# A nanobody at the surface of a bacterial phosphatase

## The starting interface

The starting design is a 116-residue nanobody that meets its target with all three CDR loops and part of its framework. The target is a bacterial phosphatase, possibly just one domain of it. All structures and binding outcomes here come from computation rather than experiment.

Target sequence: MIIKRKNVLDADPIPVDKALQLIDLLDEHQIHGLMYVDDAMLYERPTGHVVRTSRWAQTLPPEQRPTFTQVSSLAQAARGVNAVWEVCAYR

Starting nanobody: EVQLQASGGGLVQAGGSLRLSCAASRSISGFWFNGWYRQAPGKQRELVASIRRSGRTKYPDSVKGRFAISRDNAENTVYLQMNSLKPEDTAVYYCNTVSFRFGSFWGQGTQVTVSS

Predicted complex (target, then binder):
Amino acid sequence: MIIKRKNVLDADPIPVDKALQLIDLLDEHQIHGLMYVDDAMLYERPTGHVVRTSRWAQTLPPEQRPTFTQVSSLAQAARGVNAVWEVCAYR
Amino acid sequence: EVQLQASGGGLVQAGGSLRLSCAASRSISGFWFNGWYRQAPGKQRELVASIRRSGRTKYPDSVKGRFAISRDNAENTVYLQMNSLKPEDTAVYYCNTVSFRFGSFWGQGTQVTVSS
């Protein structure tokens, strides 16, 4: 199951409090998430989807690649950023 | 599937300006990367401007201060404003967009010719 949140103005970030609510919901259901901030993709565990997305990103020219950064907590990371652009969930 | 249509190229005198447009067949507001590349005969394709979903832009030194990339999400269009054009800017210009959902897409080139 893929869960994505986009609004009509995708140039606008997701409010951090909304991102935290989504992260809490994922934690509640033990679903691993991927969180997109600035030019980085943050993850807690290297699930198969994280590996596949990272492998696909390596096929891009270097200037197009995101940084993949493992964090201990997406919720903690979200509190430290100005904007969250996307929260994705994969089973 | 995303189709990109690049336009706005042409012949211009050195010192002049052109604005290139890259119109997408669908919304690009969620797209991770948008960029303009150019390729002159016998040379490798090079990035000349990029804009990330966050709005952060990057330019190589050869065009910095002269070129400006922008994005109009309402029009699904990415622009390249090229000022103070030089004969060395003569090339075919290509736009590119990348989405983790849809993949990477390239437009057809548009020729820019800068005469002395």

Residues are numbered sequentially along each chain, without an antibody numbering scheme.

In CDR1, Trp32 lies against target Asp39, Arg65 and Pro66. Nearby, the binder's Phe33, Tyr37, Leu47 and Asn96 gather around the target's helical Glu63 and Gln64. In CDR2, Arg52 and Arg56 form salt bridges with target Asp39, while Arg53 rests on target Tyr36 and Trp85. In CDR3, Val98 meets target Leu60, and Phe100 sits among target Tyr36, Met41, Trp56 and Pro66.

Every replacement is in the binder. Each variant is built on the best design so far, and its replacements are kept only if it becomes the new best.

## The three loops

Q: Do Gly30→Tyr and Arg53→Trp together reduce predicted affinity?

A: No, they leave it about as it is. In CDR1, Tyr30 reaches target Ala11 and Trp85, where glycine had no lasting contact. Trp53 keeps arginine's contact with target Trp85 but loses Tyr36. The added aromatic surface brings no net benefit.

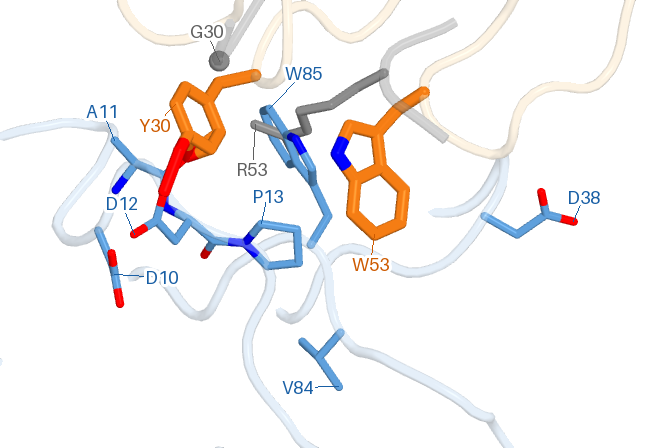
Gly30→Tyr and Arg53→Trp near target Ala11 and Trp85, with old side chains in gray, new ones in orange and target residues in blue. Only one of the repeated predictions is pictured each time, with dashes for its possible hydrogen bonds; some don't hold up in repeat predictions, and the text doesn't count them.

Q: True or false: with Arg52→His and Phe100→His, the binder is predicted to bind less well.

A: False; it is expected to bind about as well. His52 gives up the salt bridge to target Asp39 and the hydrogen bond to the Glu63 backbone. His100 retains only target Met41 from phenylalanine's partners, but hydrogen-bonds to Glu86. The binder repositions, and the contacts leave unclear why these losses cost so little.

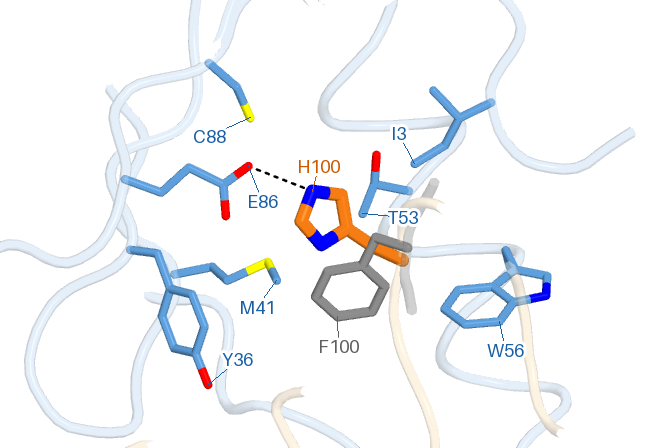
Phe100→His with target Tyr36, Met41, Trp56 and Glu86.

Q: Suppose Arg56→Thr were present. Would predicted binding be poorer?

A: No, about as good as before. Threonine loses the salt bridge to target Asp39, while the binder's Gly30 gains a backbone hydrogen bond to target Asp10. That salt bridge appears dispensable.

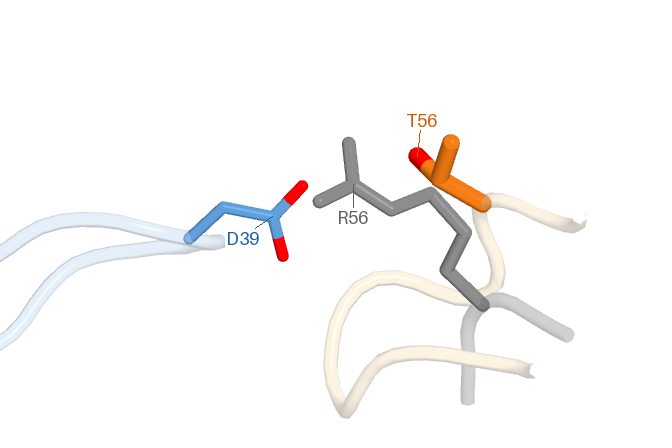
Arg56→Thr with target Asp39.

Q: Is predicted binding worse or better with Gly30→Ile, Arg56→Glu and Phe100→Gly?

A: Neither; it is roughly unchanged. Ile30 only grazes target Glu86, Glu56 brings a negative charge near target Asp39, and Gly100 gives up the aromatic ring's contacts. The binder resettles, with Trp32 reaching target Trp56 and Arg52 bonding to the target's Arg65 backbone, which may compensate.

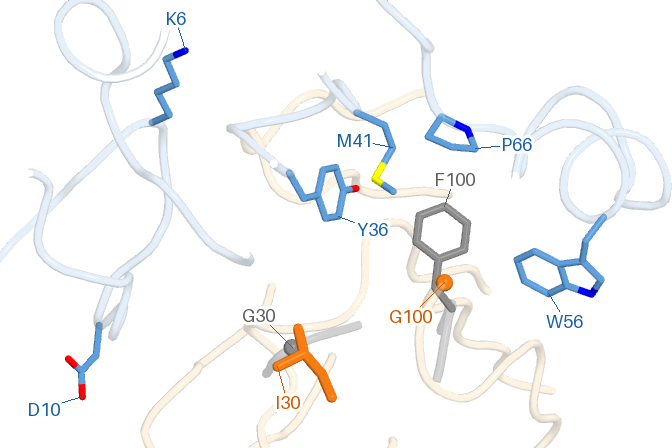
Phe100→Gly and Gly30→Ile with target Asp10, Tyr36, Met41, Trp56 and Pro66.

Q: Which is predicted to bind more tightly, the variant with Val98→Phe and Ser99→Lys or the best design so far?

A: The best design so far, still the starting one. Phe98 adds target Trp56 to valine's contact with Leu60. Lys99, replacing a serine that brushed target Trp56, hydrogen-bonds to the Val8 backbone and lies against Leu9. The binder moves, and the added contacts do not explain the decline, nor can either CDR3 replacement be singled out.

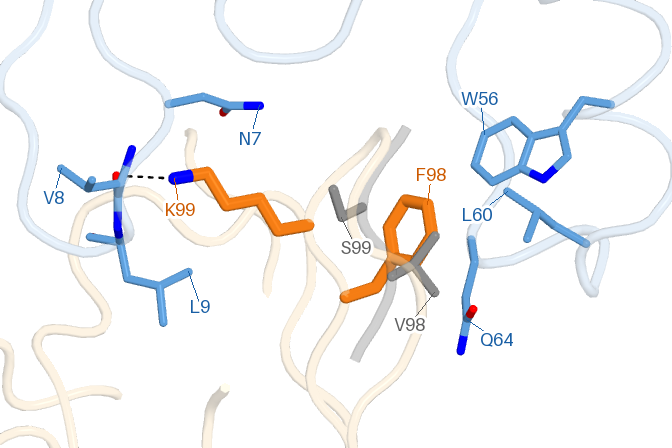
Val98→Phe and Ser99→Lys with target Val8, Leu9, Trp56 and Leu60.

## The edge of CDR1 and the base of CDR3

Q: Imagine a version differing only by Ser27→Leu. How would its predicted affinity compare?

A: It would be higher. Serine made no consistent contact, whereas leucine rests against Val8 in the target's N-terminal loop, plausibly covering exposed hydrophobic surface. As the binder adjusts, Arg52 bonds to the target's Arg65 backbone, and Phe100 leaves target Trp56 and Pro66 to sit by Met41, Glu86 and Cys88. Leu27 is carried forward.

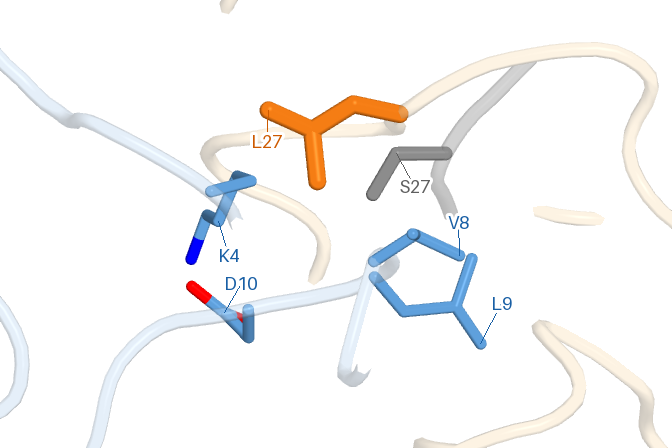
Ser27→Leu with target Val8, Leu9 and Asp10.

Q: Does Asn96→Tyr reduce predicted affinity?

A: Yes, it does. At the base of CDR3, tyrosine keeps asparagine's hydrogen bond to target Gln64 and also presses against that residue. But the binder shifts: Phe33 and Leu47 lose contact with target Glu63, and Tyr37 loses its hydrogen bond to it. The ring is probably too bulky for this site.

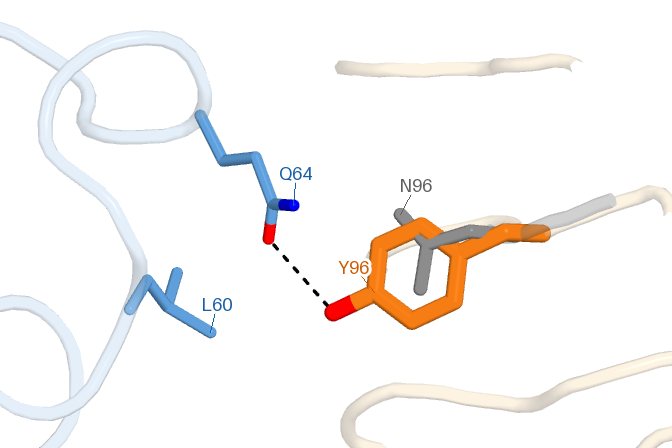
Asn96→Tyr with target Leu60 and Gln64.

## Polar contacts across the loops

Q: True or false: Arg56→Lys with Phe100→Lys weakens predicted binding.

A: False; it stays about level. Lys56 only skims target Asp39, though the binder's Ser54 backbone now hydrogen-bonds to it. Lys100 trades phenylalanine's contacts for a hydrogen bond to target His49 and contact with Thr53. Lysine's long arm and polar tip seem to find adequate alternatives.

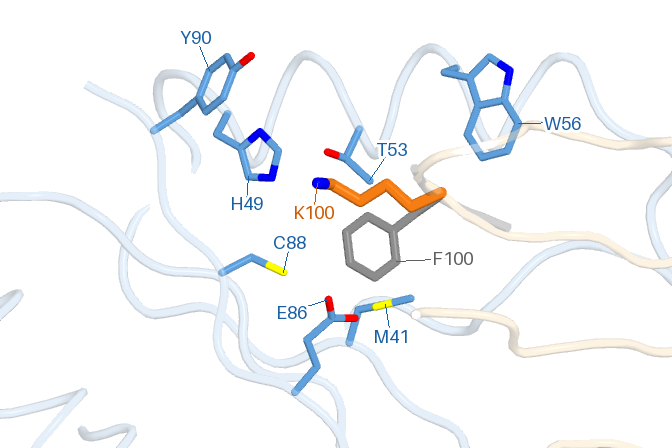
Phe100→Lys with target Met41, His49, Thr53 and Glu86.

Q: Suppose Ser29→Asp and Phe33→Ser were present. Would the binder be expected to bind more poorly?

A: No, about equally well. Asp29 forms a salt bridge with target Lys6, where serine only brushed Leu9. Ser33 loses phenylalanine's contact with target Glu63 but hydrogen-bonds to Gln64. The binder moves, and Tyr37 and Arg52 lose their hydrogen bonds to target Glu63. The new polar contacts may offset those losses.

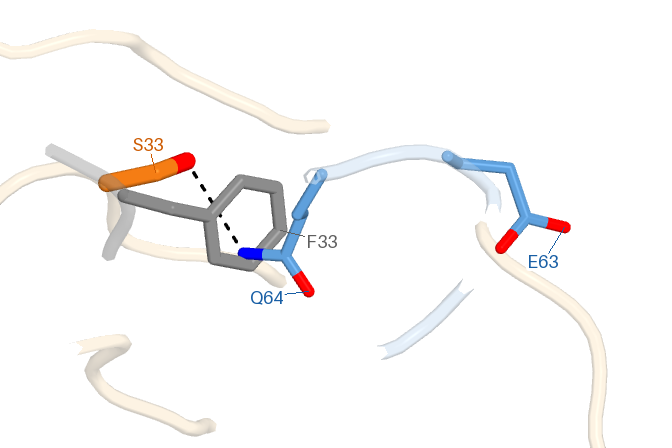
Phe33→Ser with target Glu63 and Gln64.

Q: Is predicted binding worse or better with Phe100→Glu?

A: Neither. Glutamate abandons the ring's contacts and approaches the similarly charged target Glu86, but it hydrogen-bonds to target His49. The binder's Gly30 and Arg53 also gain hydrogen bonds, to target Glu86 and Asp10 respectively. Position 100 looks very accommodating.

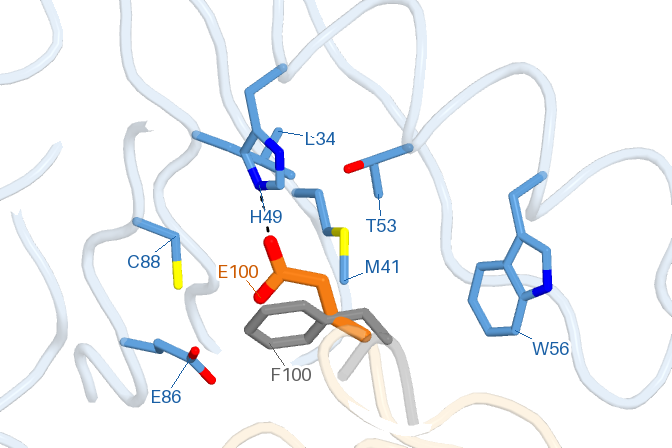
Phe100→Glu with target Met41, His49 and Glu86.

## The target's N-terminal loop and its surroundings

Q: Compare the Leu27→Glu variant with the best design so far: which is predicted to bind more tightly?

A: The best design so far. Glutamate loses leucine's contact with target Val8 and puts a negative charge near Asp10, and the binder changes position. Lost hydrophobic contact and repulsion are both plausible causes.

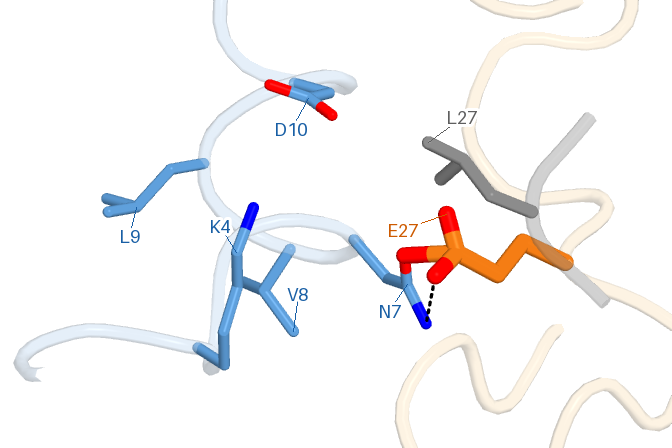
Leu27→Glu with target Val8 and Asp10.

Q: Imagine a version with Leu27→Ile and Gly103→Tyr. How would its predicted affinity compare?

A: It would be comparable. Ile27 lies against target Leu9 instead of Val8, so the contact stays hydrophobic. In CDR3, Tyr103 only grazes target Trp56, as glycine did. The binder's Phe102 reaches target Thr53 and Trp56, without a net gain.

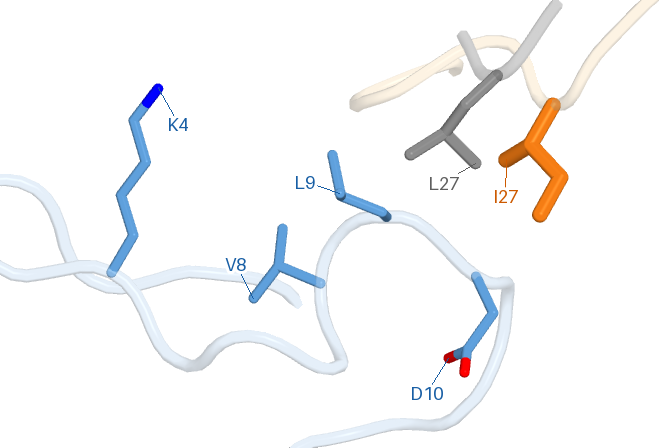
Leu27→Ile with target Val8 and Leu9.

Q: Do Leu27→Ile and Arg53→Thr reduce predicted affinity?

A: No, they leave it much the same. This time Ile27 keeps the contact with target Val8. The binder's Thr53 preserves arginine's contacts with target Tyr36 and Trp85 and adds a hydrogen bond to Tyr36, suggesting that a positive charge is optional here.

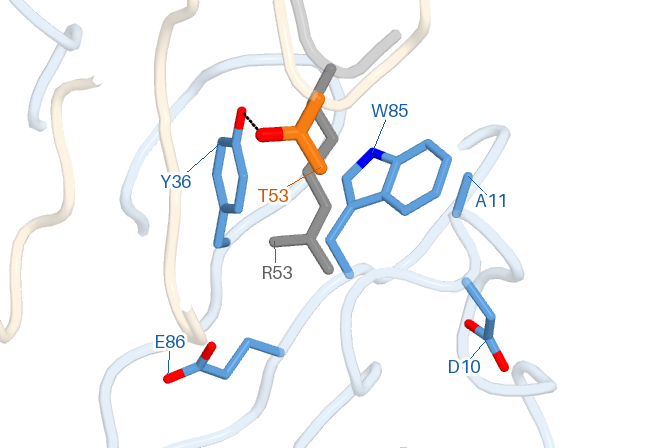
Arg53→Thr with target Tyr36 and Trp85.

Q: True or false: with Leu27→Lys and Gly103→Asp, the binder is predicted to bind less well.

A: True. Lys27 leaves target Val8 and only brushes Asp10, despite their opposite charges, while Asp103 loses glycine's faint contact with target Trp56. The binder reorients: Phe102 gains contacts, but Val98 loses target Trp56 and Phe100 loses target Met41. Either replacement could be responsible, though the result fits a preference for hydrophobic side chains at position 27.

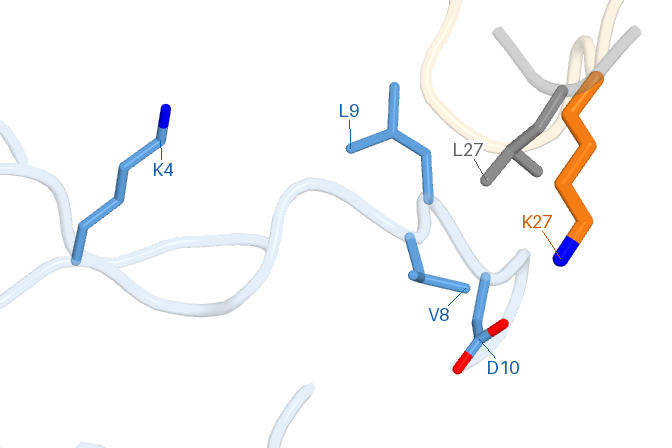
Leu27→Lys with target Val8 and Asp10.

## Around target Asp39 and Pro66

Q: Suppose Arg56→Tyr were present. Would predicted binding be poorer?

A: No, about as good as before. Tyrosine drops the salt bridge to target Asp39 and finds no regular partner, further evidence that this position contributes little.

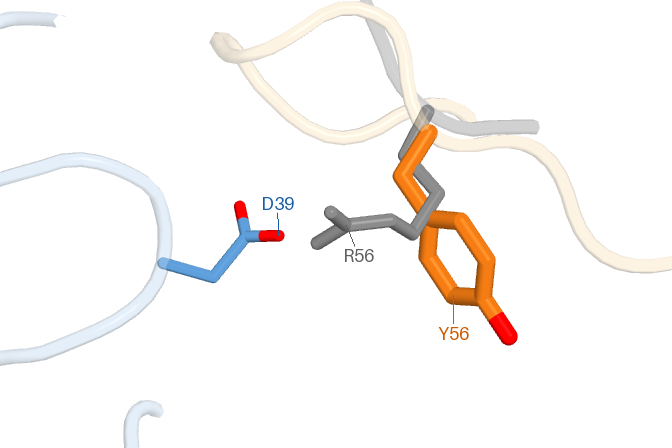
Arg56→Tyr with target Asp39.

Q: Is predicted binding worse or better with Trp32→Phe, Arg56→Thr and Arg101→Lys?

A: Better. Phe32 keeps tryptophan's current contacts with target Trp56 and Pro66 and adds Asp39, but gives up Tyr36, Met41 and a hydrogen bond to the Gln64 backbone. Thr56 and Lys101 lose arginine's salt bridges, to target Asp39 and Glu86 respectively. The binder resettles, with Arg52 forming a salt bridge to target Asp39 and Arg53 bonding to the target's Asp38 backbone. The smaller ring may allow a better fit, but its effect is not isolated. All three replacements are carried forward.

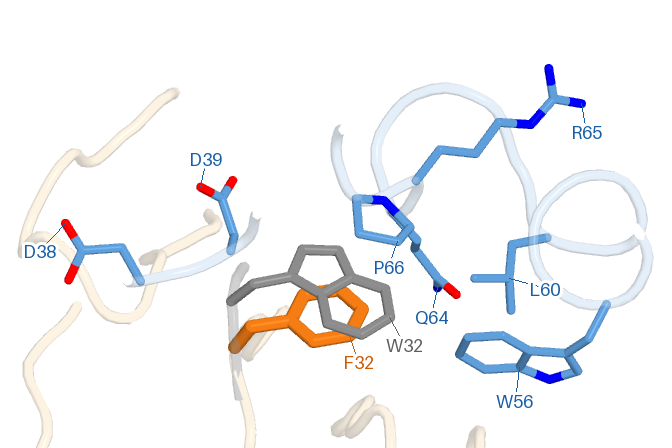
Trp32→Phe with target Asp39, Trp56, Gln64 and Pro66.

Q: Which is predicted to bind more tightly, the variant with Phe32→Pro and Phe33→Glu or the best design so far?

A: The best design so far, by a wide margin. Pro32 loses all of the ring's contacts, and Glu33 only grazes target Gln64, where phenylalanine lay against both Glu63 and Gln64. The binder shifts, and Arg52 and Arg53 lose their hold on target Glu63 and Asp38 respectively. Removing both rings probably empties the center of the interface, and proline may also distort the loop.

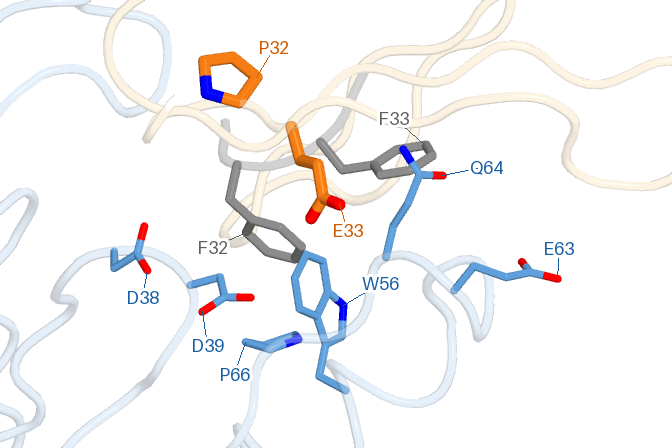
Phe32→Pro and Phe33→Glu with target Asp39, Trp56, Glu63, Gln64 and Pro66.

## Along CDR1

Q: Imagine a version with Gly30→Leu and Asn34→Met. How would its predicted affinity compare?

A: It would be higher. Leu30 only just reaches target Asp10, where glycine had no lasting contact, and neither asparagine nor methionine at position 34 engages the target. The binder's Arg53 gains a hydrogen bond to the target's Val37 backbone. These contacts explain little, so the benefit may lie in the loop's shape. Both replacements are carried forward.

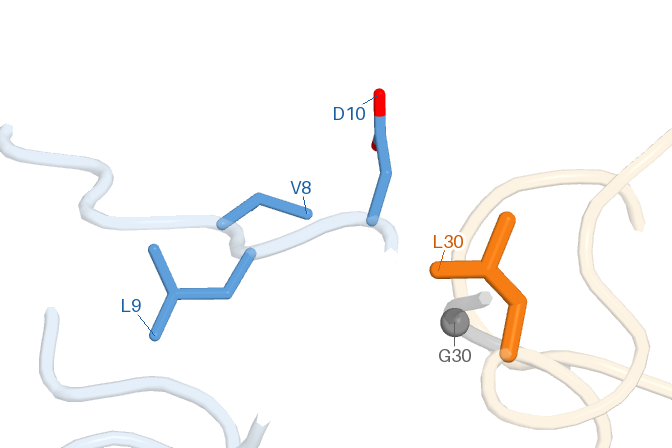
Gly30→Leu with target Val8, Leu9 and Asp10.

Q: Do Leu27→Tyr and Ser29→Pro reduce predicted affinity?

A: No, they raise it. Leu27 now lies against target Asp10, and tyrosine restores the contact with Val8. Pro29 gives up serine's current contact with target Trp85 and its hydrogen bond to the Asp10 backbone. Meanwhile Leu30 settles against target Tyr36 and Glu86, and Phe32 reaches target Leu60, although Arg53 loses its hydrogen bonds to the target's Val37 and Asp38 backbones. Proline may stiffen the loop usefully, but the two effects cannot be separated. Both replacements are kept.

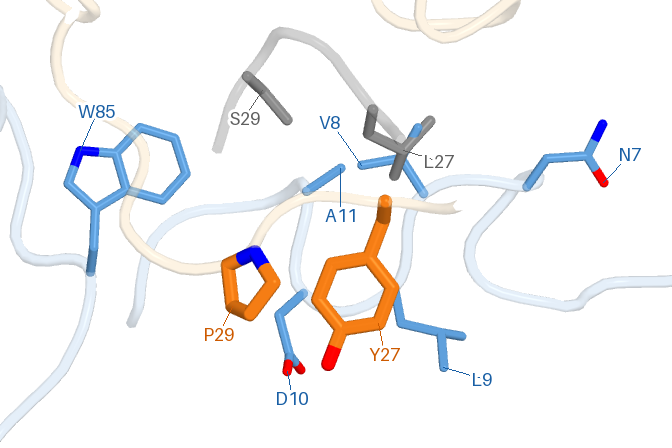
Leu27→Tyr and Ser29→Pro with target Val8, Asp10 and Trp85.

## What this target wants

The best design overall carries Tyr27, Pro29, Leu30, Phe32, Met34, Thr56 and Lys101. It is predicted to bind far better than the starting design, and its interface is modelled with confidence.

Final nanobody: EVQLQASGGGLVQAGGSLRLSCAASRYIPLFFFMGWYRQAPGKQRELVASIRRSGTTKYPDSVKGRFAISRDNAENTVYLQMNSLKPEDTAVYYCNTVSFKFGSFWGQGTQVTVSS

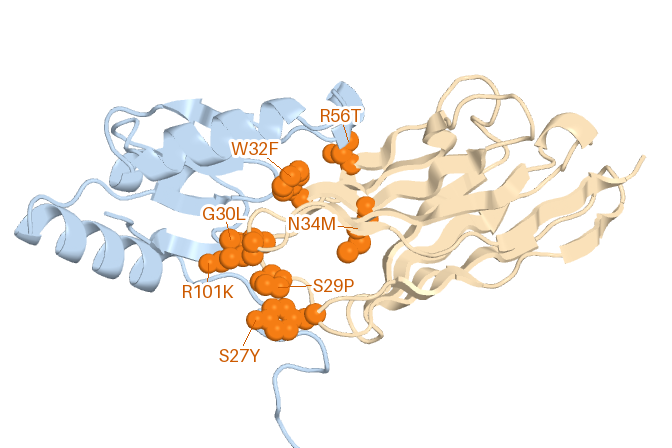
The final complex, with the target in pale blue, the binder in pale orange and side chains that differ from the start as orange spheres.

The predictions favor a largely hydrophobic CDR1. Position 27 suits leucine, isoleucine or tyrosine against target Val8 or Leu9. Position 32 suits an aromatic ring, with the final phenylalanine meeting target Trp56, Leu60 and Pro66. Pro29, Leu30 and Met34 belong to favorable pairs, though none is tested alone.

Around target Glu63 and Gln64, the models favor keeping a compact hydrogen-bonding side chain at position 96, alongside Phe33, Tyr37 and Leu47, with the small hydrophobic Val98 nearby. In CDR2, Arg52, Arg53 and Ser54 line target Asp38 and Asp39, although neither arginine appears essential.

Positions 56 and 100 tolerate varied chemistry, even though the final Phe100 is well surrounded and its neighbor Lys101 forms a salt bridge with target Glu86. The predictions argue against glutamate, and possibly lysine, at position 27, tyrosine at 96, Phe98 combined with Lys99, and above all Pro32 combined with Glu33.